The target was a RidA family protein from Pseudomonadota.

Target sequence: MTMPIPSNPPTVSPPVGAYSHVVQVKAGSDLFYIAGQVGLTPEGVLPASLEEQAEQAFANIARILTAEGMTAANLVKLNLYIVMGHPAATVRAARIKALGADIKAASTLVYVPQLVEPKYLVEVEAVAAR

Starting nanobody (VHH), numbered sequentially along its chain: QVQLQESGGGLVQAGGSLRLSCAASGSISRINLMGWYRQAPGKEREFVATILSDGSPYYADSVKGRFTISRDNAKNTVYLQMNSLKPEDTAVYYCAVEGESSSDPWGAYDYWGQGTQVTVSS

Here is the predicted structure of the unmutated complex.
């Protein structure tokens, strides 16, 4: 098992949040591309609130990691998509609850006009390695 | 504009305790996350602890069981009780606050204090 290696080159300004600028995956690792997760429960239910959808989306990431024998420490990249008009702080709080506060994955967060269905307020995709 | 005022740093012997405080003031309508980061000489800034508005605390593995974070939402103040201090805890400790904004997705998500020195002697 080879863990991803996070780093922050000193020639770039320090990260402004809980992430790393670069995550190296060494040769011989297995790569896992995790499809975008919305706030659907295992039963297919979508909570109405941003907070609940974000918590469920990150919990879905955590459940996928566990099914593949990994934890949040195996995350290489997170991409977060939030519908405009909704607070990023709520989504970051949900990430902390589900994945922990000291995430070192490379991360991108953007606001979008709409996800594929208007009722989806947040979507999270990921790459992991072991 | 958010202004962070840190206090409580200093010199302490290994095994000792310190309590850091940080008050946030200024034009912030809601504070979602308050926390502490630290940076030792020649090292990257690292996460220490954070606390959500509902009081839920989260810690780096290196400080779990020794440090306790708390907050007073009425005073917009975060505290870090540091017990059983070790020489490796020596660092400048920074208060950090993350506000909420739905109208400026590219604005500042983090506000940082100037830092307070903690030195743990063996």
């Amino acid at each position: 098992m080879t863990m991803p290696i996070p780093s922050n080159p000193p020639t770039v300004s320090p990260p402004v949040g809980a992430y790393s600028h670069v995550v190296q995956v060494k040769a011989g690792s297995d790569l896992f591309y995790i499809a975008g997760q919305v706030g659907l429960t295992p039963e297919g239910v979508l909570p109405a609130s941003l907070e609940e959808q974000a918590e469920q989306a990150f919990a879905n990431i955590a459940r996928i990691l566990t099914a593949e024998g990994m934890t949040a420490a195996n995350l290489v990249k997170l991409n977060l998509y939030i519908v405009m008009g909704h607070p990023a702080a709520t989504v970051r709080a949900a990430r902390i609850k589900a994945l922990g506060a000291d995430i070192k994955a490379a991360s991108t967060l953007v606001y979008v006009p709409q996800l594929v269905e208007p009722k989806y307020l947040v979507e999270v995709e990921a790459v992991a390695a072991r | 504009q958010v202004q962070l005022q840190e206090s409580g740093g200093g010199l302490v012997q290994a095994g000792g305790s310190l309590r850091l405080s940080c008050a946030a003031s200024g034009s912030i309508s809601r504070i979602n996350l308050m926390g502490w980061y630290r940076q030792a000489p020649g090292k990257e800034r690292e996460f220490v602890a954070t606390i959500l508005s509902d009081g839920s605390p989260y810690y780096a593995d290196s400080v779990k069981g020794r440090f306790t974070i708390s907050r007073d939402n009425a005073k917009n103040t975060v505290y870090l009780q540091m017990n059983s201090l070790k020489p490796e805890d020596t660092a400048v400790y920074y208060c950090a606050v993350e506000g909420e904004s739905s109208s400026d997705p590219w604005g500042a998500y983090d506000y940082w204090g100037q830092g307070t020195q903690v030195t743990v002697s063996s």

All structures and changes in binding described here were predicted by computer, and none was measured experimentally.

The first step, D54S/G99L, ranked far worse than the starting design, which stayed as the reference, the best design so far and the basis for the next step. D54 in CDR2 had formed a salt bridge with target K97, which an uncharged serine cannot keep. G99 in CDR3 had only grazed target A89, and leucine may have restricted the loop's backbone. The variant could not be placed reliably on the target, and the effects of the two substitutions could not be separated.

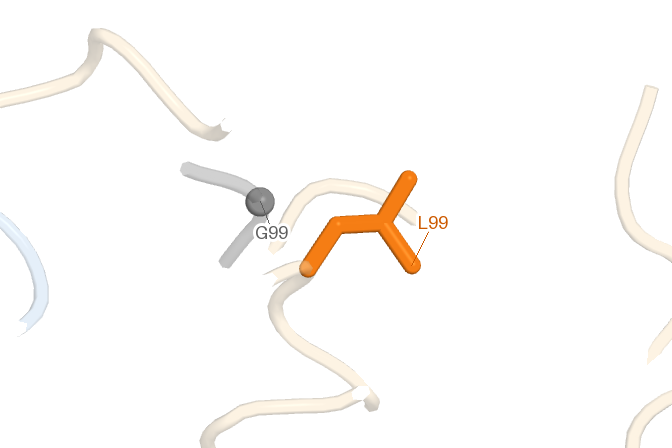
G99L, with no target residue near enough to draw; close-ups show the old side chain in gray, the new one in orange and any target residues in blue. Here and below, any dashes link polar atoms that lie close in one sampled model; some don't hold up in repeat predictions, and the text doesn't count them.

E100Q/D110H ranked lower than the reference and was dropped. Both CDR3 residues had lain at the edge of the interface, E100 near target P87 and A89, and D110 near target V16. These faint contacts did not explain the result, and the variant's position was uncertain. Removing two negative charges may have suited the loop less well to the region around the target's positive R92.

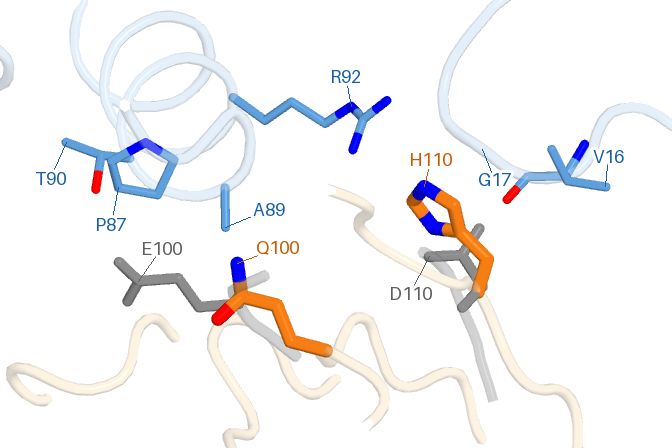
E100Q/D110H with target V16, G17, P87, A89, T90 and R92.

With N32L/Y58L/S102N, the design ranked far lower. N32 in CDR1 had rested against target A89 and hydrogen-bonded to its backbone, Y58 in CDR2 had covered target I96, K97 and A101, and S102 in CDR3 had brushed target G85 and P87. No dependable arrangement emerged for the variant. Leucine offers neither asparagine's amide nor tyrosine's broad ring, so either loss could have contributed.

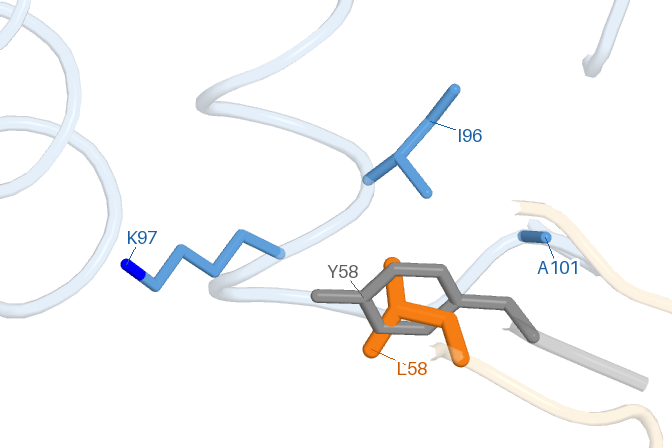
Y58L with target I96, K97 and A101.

The CDR3 substitutions E98F/P105K/Y109F also ranked far worse. E98 had made a salt bridge with target R92, P105 had lain against target Y111, and the binder's Y109 had made no consistent contact. Phenylalanine at position 98 removed the arginine's acidic partner, while lysine replaced a rigid proline with a flexible, positive side chain. Both were plausible costs, but the new complex was too uncertain to interpret.

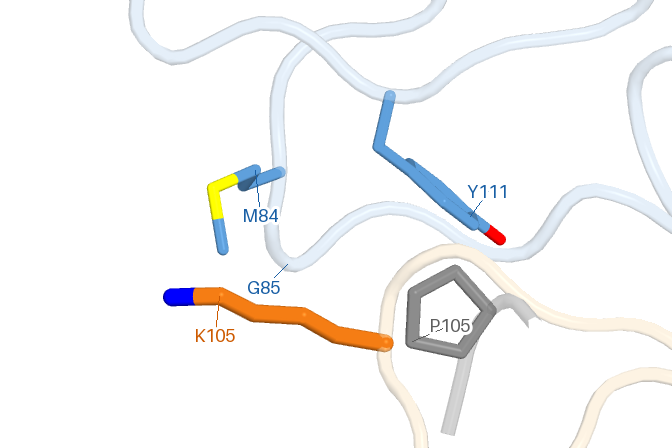
P105K, overlaid on the earlier design's pose, with target M84, G85 and Y111.

Next came L52I/Y109L, which ranked far lower and left the starting design as the reference. L52 in CDR2 had leaned on target K97, whereas Y109 in CDR3 had no lasting partner on the target. Isoleucine keeps leucine's size and hydrophobicity but branches closer to the backbone. With no reliable placement for the variant, the contacts offered little explanation, although the tyrosine ring may have helped to shape CDR3.

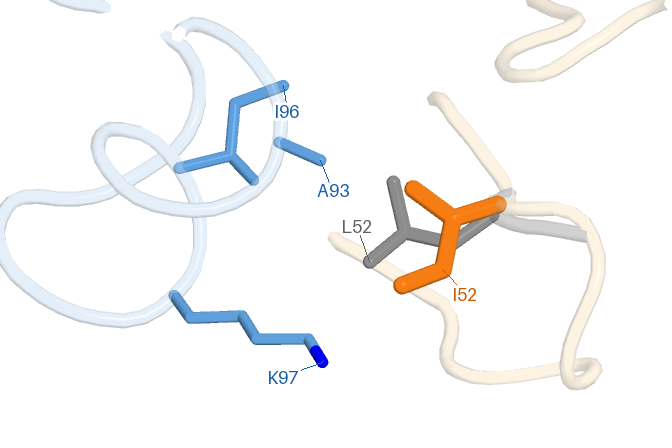
L52I, overlaid on the earlier design's pose, with target A93, I96 and K97.

E100W/P105I ranked far worse than the reference. In CDR3, E100 had just reached target P87 and A89, and P105 had met the ring of target Y111. Larger hydrophobic side chains at these positions produced no well-defined complex. The tryptophan may have been too bulky, or the loop may have depended on the glutamate's charge or the proline's stiffness.

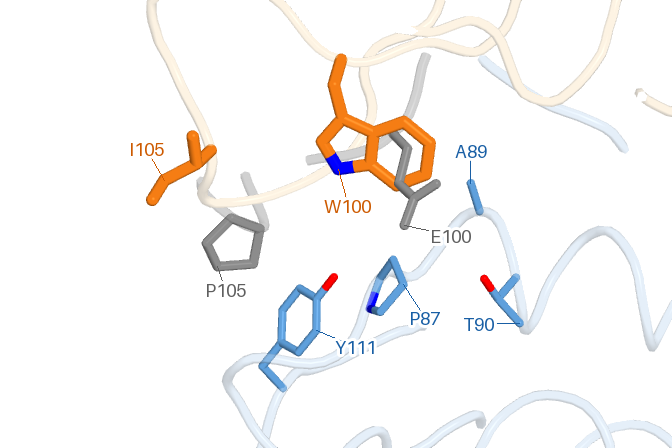
E100W/P105I, overlaid on the earlier design's pose, with target P87, A89, T90 and Y111.

N32V/L52I/A108G ranked better and became the reference. In CDR1, V32 gave up the hydrogen bond to the backbone of target A89 but still sat against that residue. In CDR2, I52 reached target A93 and I96 as well as K97, and the binder's unchanged L33 also gained contact with A93. In CDR3, where A108 had made no steady contact, G108 lightly touched target V16, G17 and R92.

The gain plausibly came from a closer hydrophobic fit along the target helix, whose small alanines let branched side chains approach, though no substitution was tested alone. L52I had now appeared in both a lower-ranking and a higher-ranking variant, suggesting that the earlier drop involved Y109L or that particular combination.

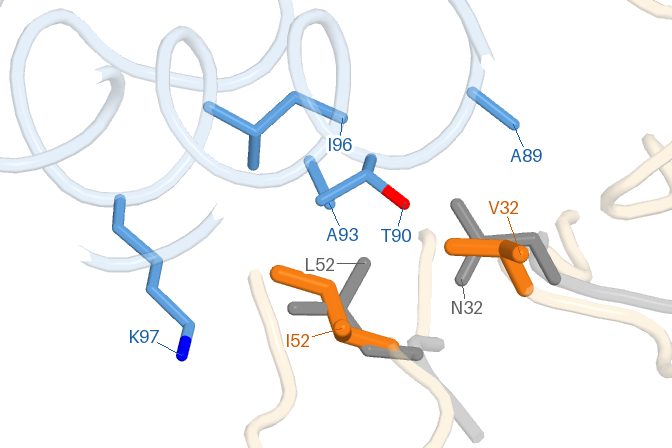
N32V/L52I with target A89, T90, A93, I96 and K97.

On its own, E98M ranked far lower than the new reference. E98 in CDR3 had lain against target A89 and R92 and formed a salt bridge with the arginine, whereas the methionine variant had no clear position on the target. Methionine is similar in length to glutamate but uncharged, so this step suggested that the carboxylate mattered more than simply filling the space.

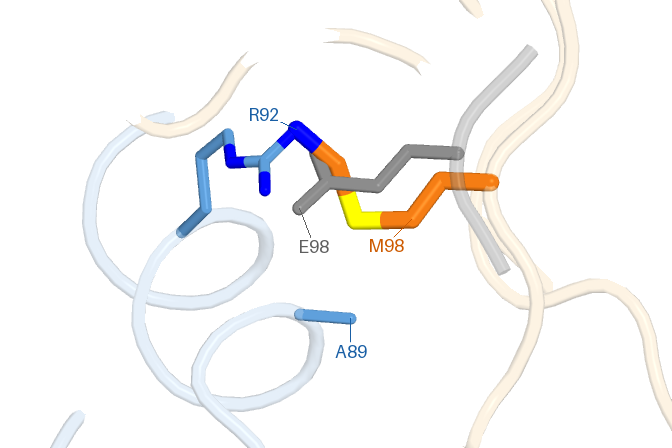
E98M with target A89 and R92.

The step T50R/P105K ranked far worse. T50 in CDR2 had sat against target I96, while P105 in CDR3 by now only skimmed target L109. The variant's contacts could not be established. A long, charged arginine seemed a poor match for a hydrophobic isoleucine, and both substitutions added positive charge opposite a target surface already carrying R92, R95 and K97.

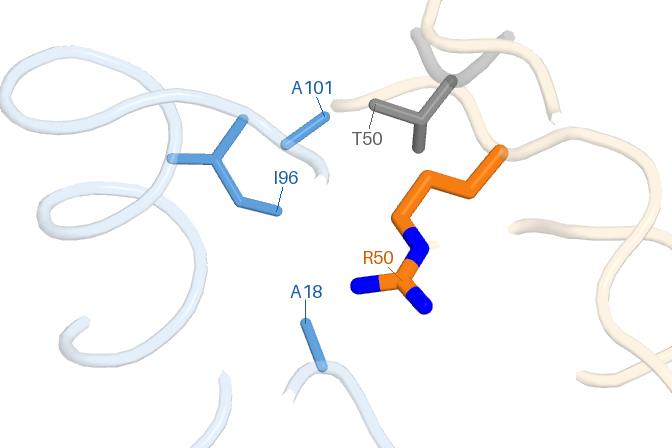
T50R with target A18, I96 and A101.

L33M/Y58R/G107I likewise ranked far lower. L33 in CDR1 had fitted against target A93 and I96, Y58 in CDR2 had spanned target I96, K97 and A101, and the backbone of G107 in CDR3 had hydrogen-bonded to target R92. No trustworthy complex was predicted afterwards. A more flexible methionine, a positive charge in place of the ring, or a bulky hydrophobe near the target arginine could each have disturbed the fit.

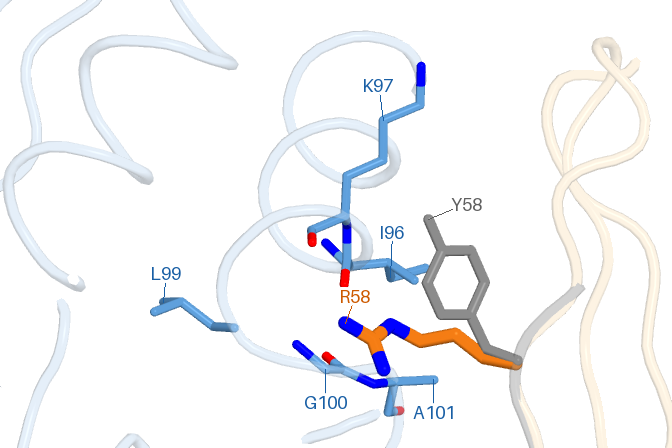
Y58R, overlaid on the earlier design's pose, with target I96, K97, L99, G100 and A101.

With E98D/D104N, the design ranked higher, and both CDR3 substitutions were carried forward. D98, one methylene shorter than glutamate, kept the salt bridge with target R92 and the contact with target A89, although it no longer packed against the arginine. The backbone of D104 had hydrogen-bonded to target R92, whereas N104 merely grazed target V16. These contacts did not account for the gain; the shorter acid or the neutral amide may have let the loop settle more comfortably.

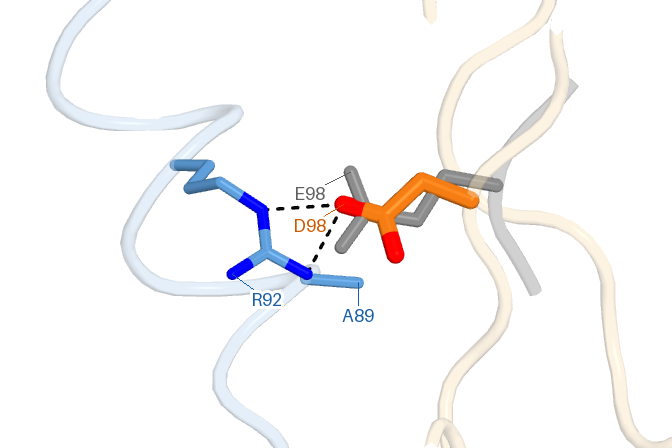
E98D with target A89 and R92.

D98N/G99S ranked far worse than this reference. In CDR3, D98 had paired with target R92 and rested on target A89, which G99 also touched faintly. Asparagine keeps the shape of aspartate without its charge, so the result agreed with E98M in pointing to a need for an acid here. However, the variant could not be positioned with confidence, and losing the glycine may have contributed too.

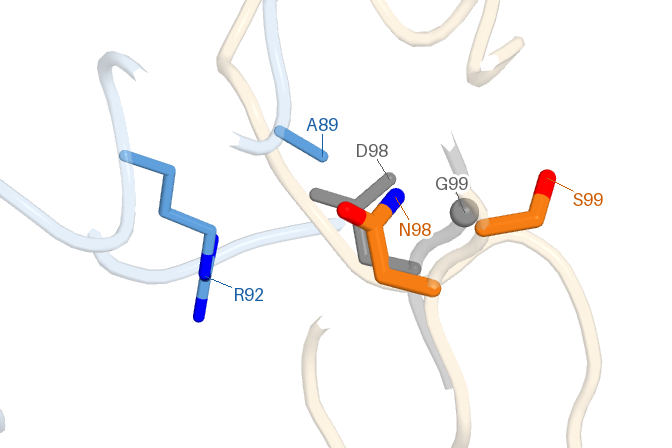
D98N/G99S with target A89 and R92.

The combination T50R/I52M/G99L ranked far lower. In CDR2, T50 had contacted target I96 and I52 had contacted target A93 and K97, while G99 in CDR3 lay at the fringe of target A89. The prediction gave no settled arrangement. Longer side chains may have spoiled the close fit of CDR2 against the helix. T50R and G99L had each appeared in an earlier lower-ranking variant, but neither had been isolated.

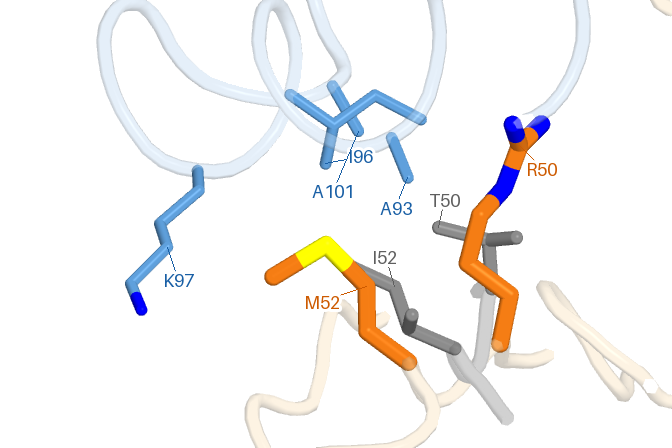
T50R/I52M with target A93, I96, K97 and A101.

Y58W/G99D/N104D also ranked far worse and was set aside. Y58 in CDR2 had lain across target I96, K97 and A101, while G99 and N104 in CDR3 had made only glancing contact with target A89 and V16, respectively. Where the variant would sit remained unclear. Tryptophan kept an aromatic surface but may have been too large, and aspartate at position 99 may have denied the loop a conformation open to glycine.

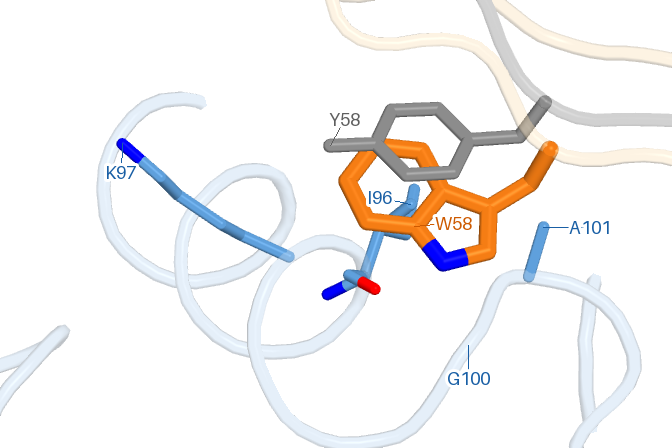
Y58W with target I96, K97, G100 and A101.

The single substitution G107D ranked better and gave the next reference. In CDR3, G107 had offered only a backbone hydrogen bond to target R92. The aspartate formed salt bridges with target R92 and R95, hydrogen-bonded to target S107, and nestled against the target's strand residues S107 and L109. The binder's neighbouring G108 now supplied a backbone hydrogen bond to R92.

Here the gain belonged to one substitution, most likely because a short acid complemented the nearby arginines and the serine hydroxyl. The isoleucine tried earlier at this position, alongside other substitutions, could have made none of those polar side-chain interactions.

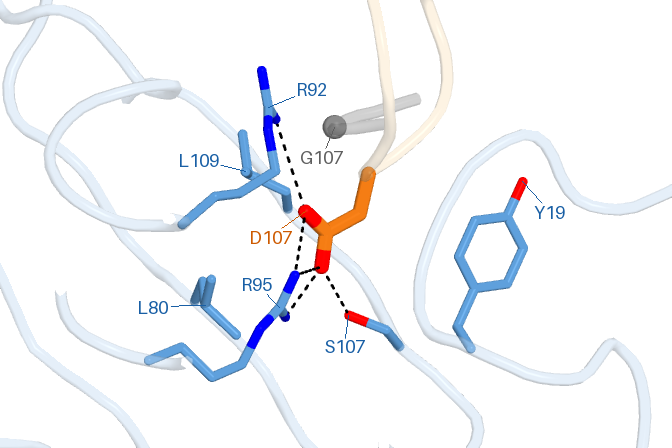
G107D with target Y19, L80, R92, R95, S107 and L109.

V32G/D98E/G108S ranked far lower than the updated reference. Without the valine side chain, position 32 in CDR1 lost its steady contact with target A89. In CDR3, E98 kept the salt bridge with target R92 and lay against both A89 and R92, while S108 touched target V16 in place of the glycine's backbone hydrogen bond to R92.

Elsewhere, the binder's S102 gained backbone-to-backbone hydrogen bonds with target A88 and A89. However, L33 and I52 both came away from target A93, and framework R45 lost its hydrogen bond to the backbone of target P15. This pattern suggested a shift across the interface for which the new bonds did not compensate.

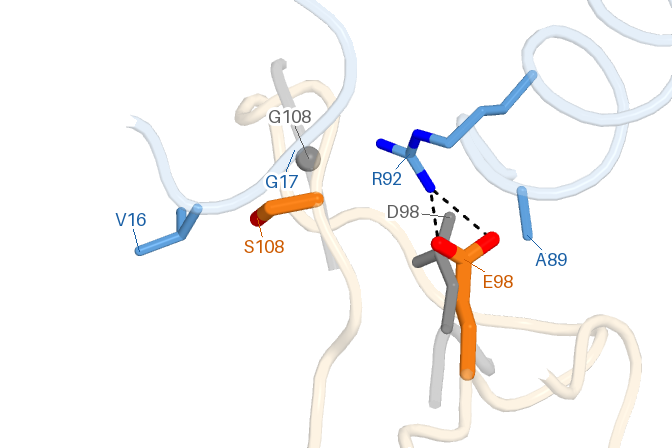
D98E/G108S with target V16, G17, A89 and R92.

D98E/E100L/N104D ranked far worse, leaving the reference unchanged. Within CDR3, E98 still contacted target A89 and paired with target R92, and L100 rested on target P87 as E100 had. D104 brushed target R92, where N104 had made no regular contact. Such small differences did not explain so large a drop. The step did reverse the earlier E98D/D104N gain, but E100L could also have played a part.

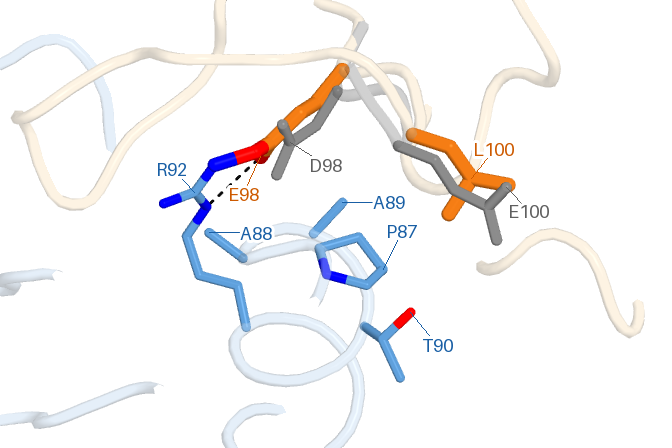
D98E/E100L with target P87, A88, A89, T90 and R92.

The best design overall was the one reached with G107D. It carried N32V/L52I/E98D/D104N/G107D/A108G, ranked far better than the starting nanobody and had a confidently predicted interface.

Final sequence: QVQLQESGGGLVQAGGSLRLSCAASGSISRIVLMGWYRQAPGKEREFVATIISDGSPYYADSVKGRFTISRDNAKNTVYLQMNSLKPEDTAVYYCAVDGESSSNPWDGYDYWGQGTQVTVSS

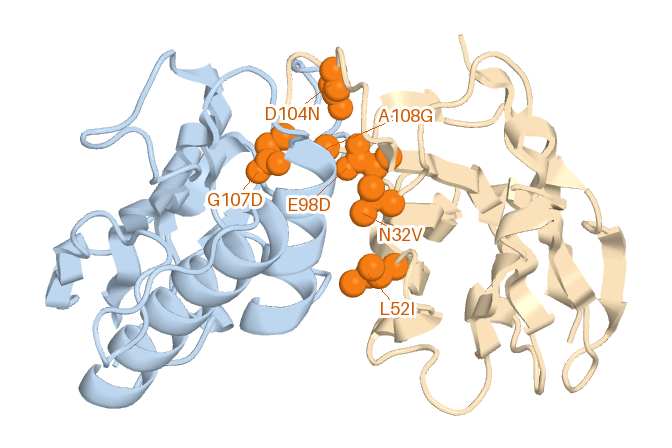
The whole final complex, with the target in pale blue, the binder in pale orange and the side chains that differ from the start as orange spheres.

The predictions favored a binder that met the target's basic residues with acids and its exposed helix with compact hydrophobic side chains. In the binder, D98 paired with target R92, D107 with target R92 and R95, and D54 with target K97; single substitutions supported the acids at positions 98 and 107. The binder's V32, L33 and I52 covered the helix around target A89, A93, I96 and K97, while its aromatic Y58 and F47 extended that cover to target A101 and D102. Further support came from unchanged residues: framework E44 and R45 hydrogen-bonded to target N8 and P15, W106 and W112 lay against target V16, and the backbone of Y109 bonded to that same valine.

The predictions disfavored removing the charge at binder position 98. With less certainty, because the substitutions came in groups, they also argued against returning to glutamate there, adding positive charge at positions 50, 58 or 105, stripping the side chain from position 32, and replacing the binder's Y58, G99 or E100.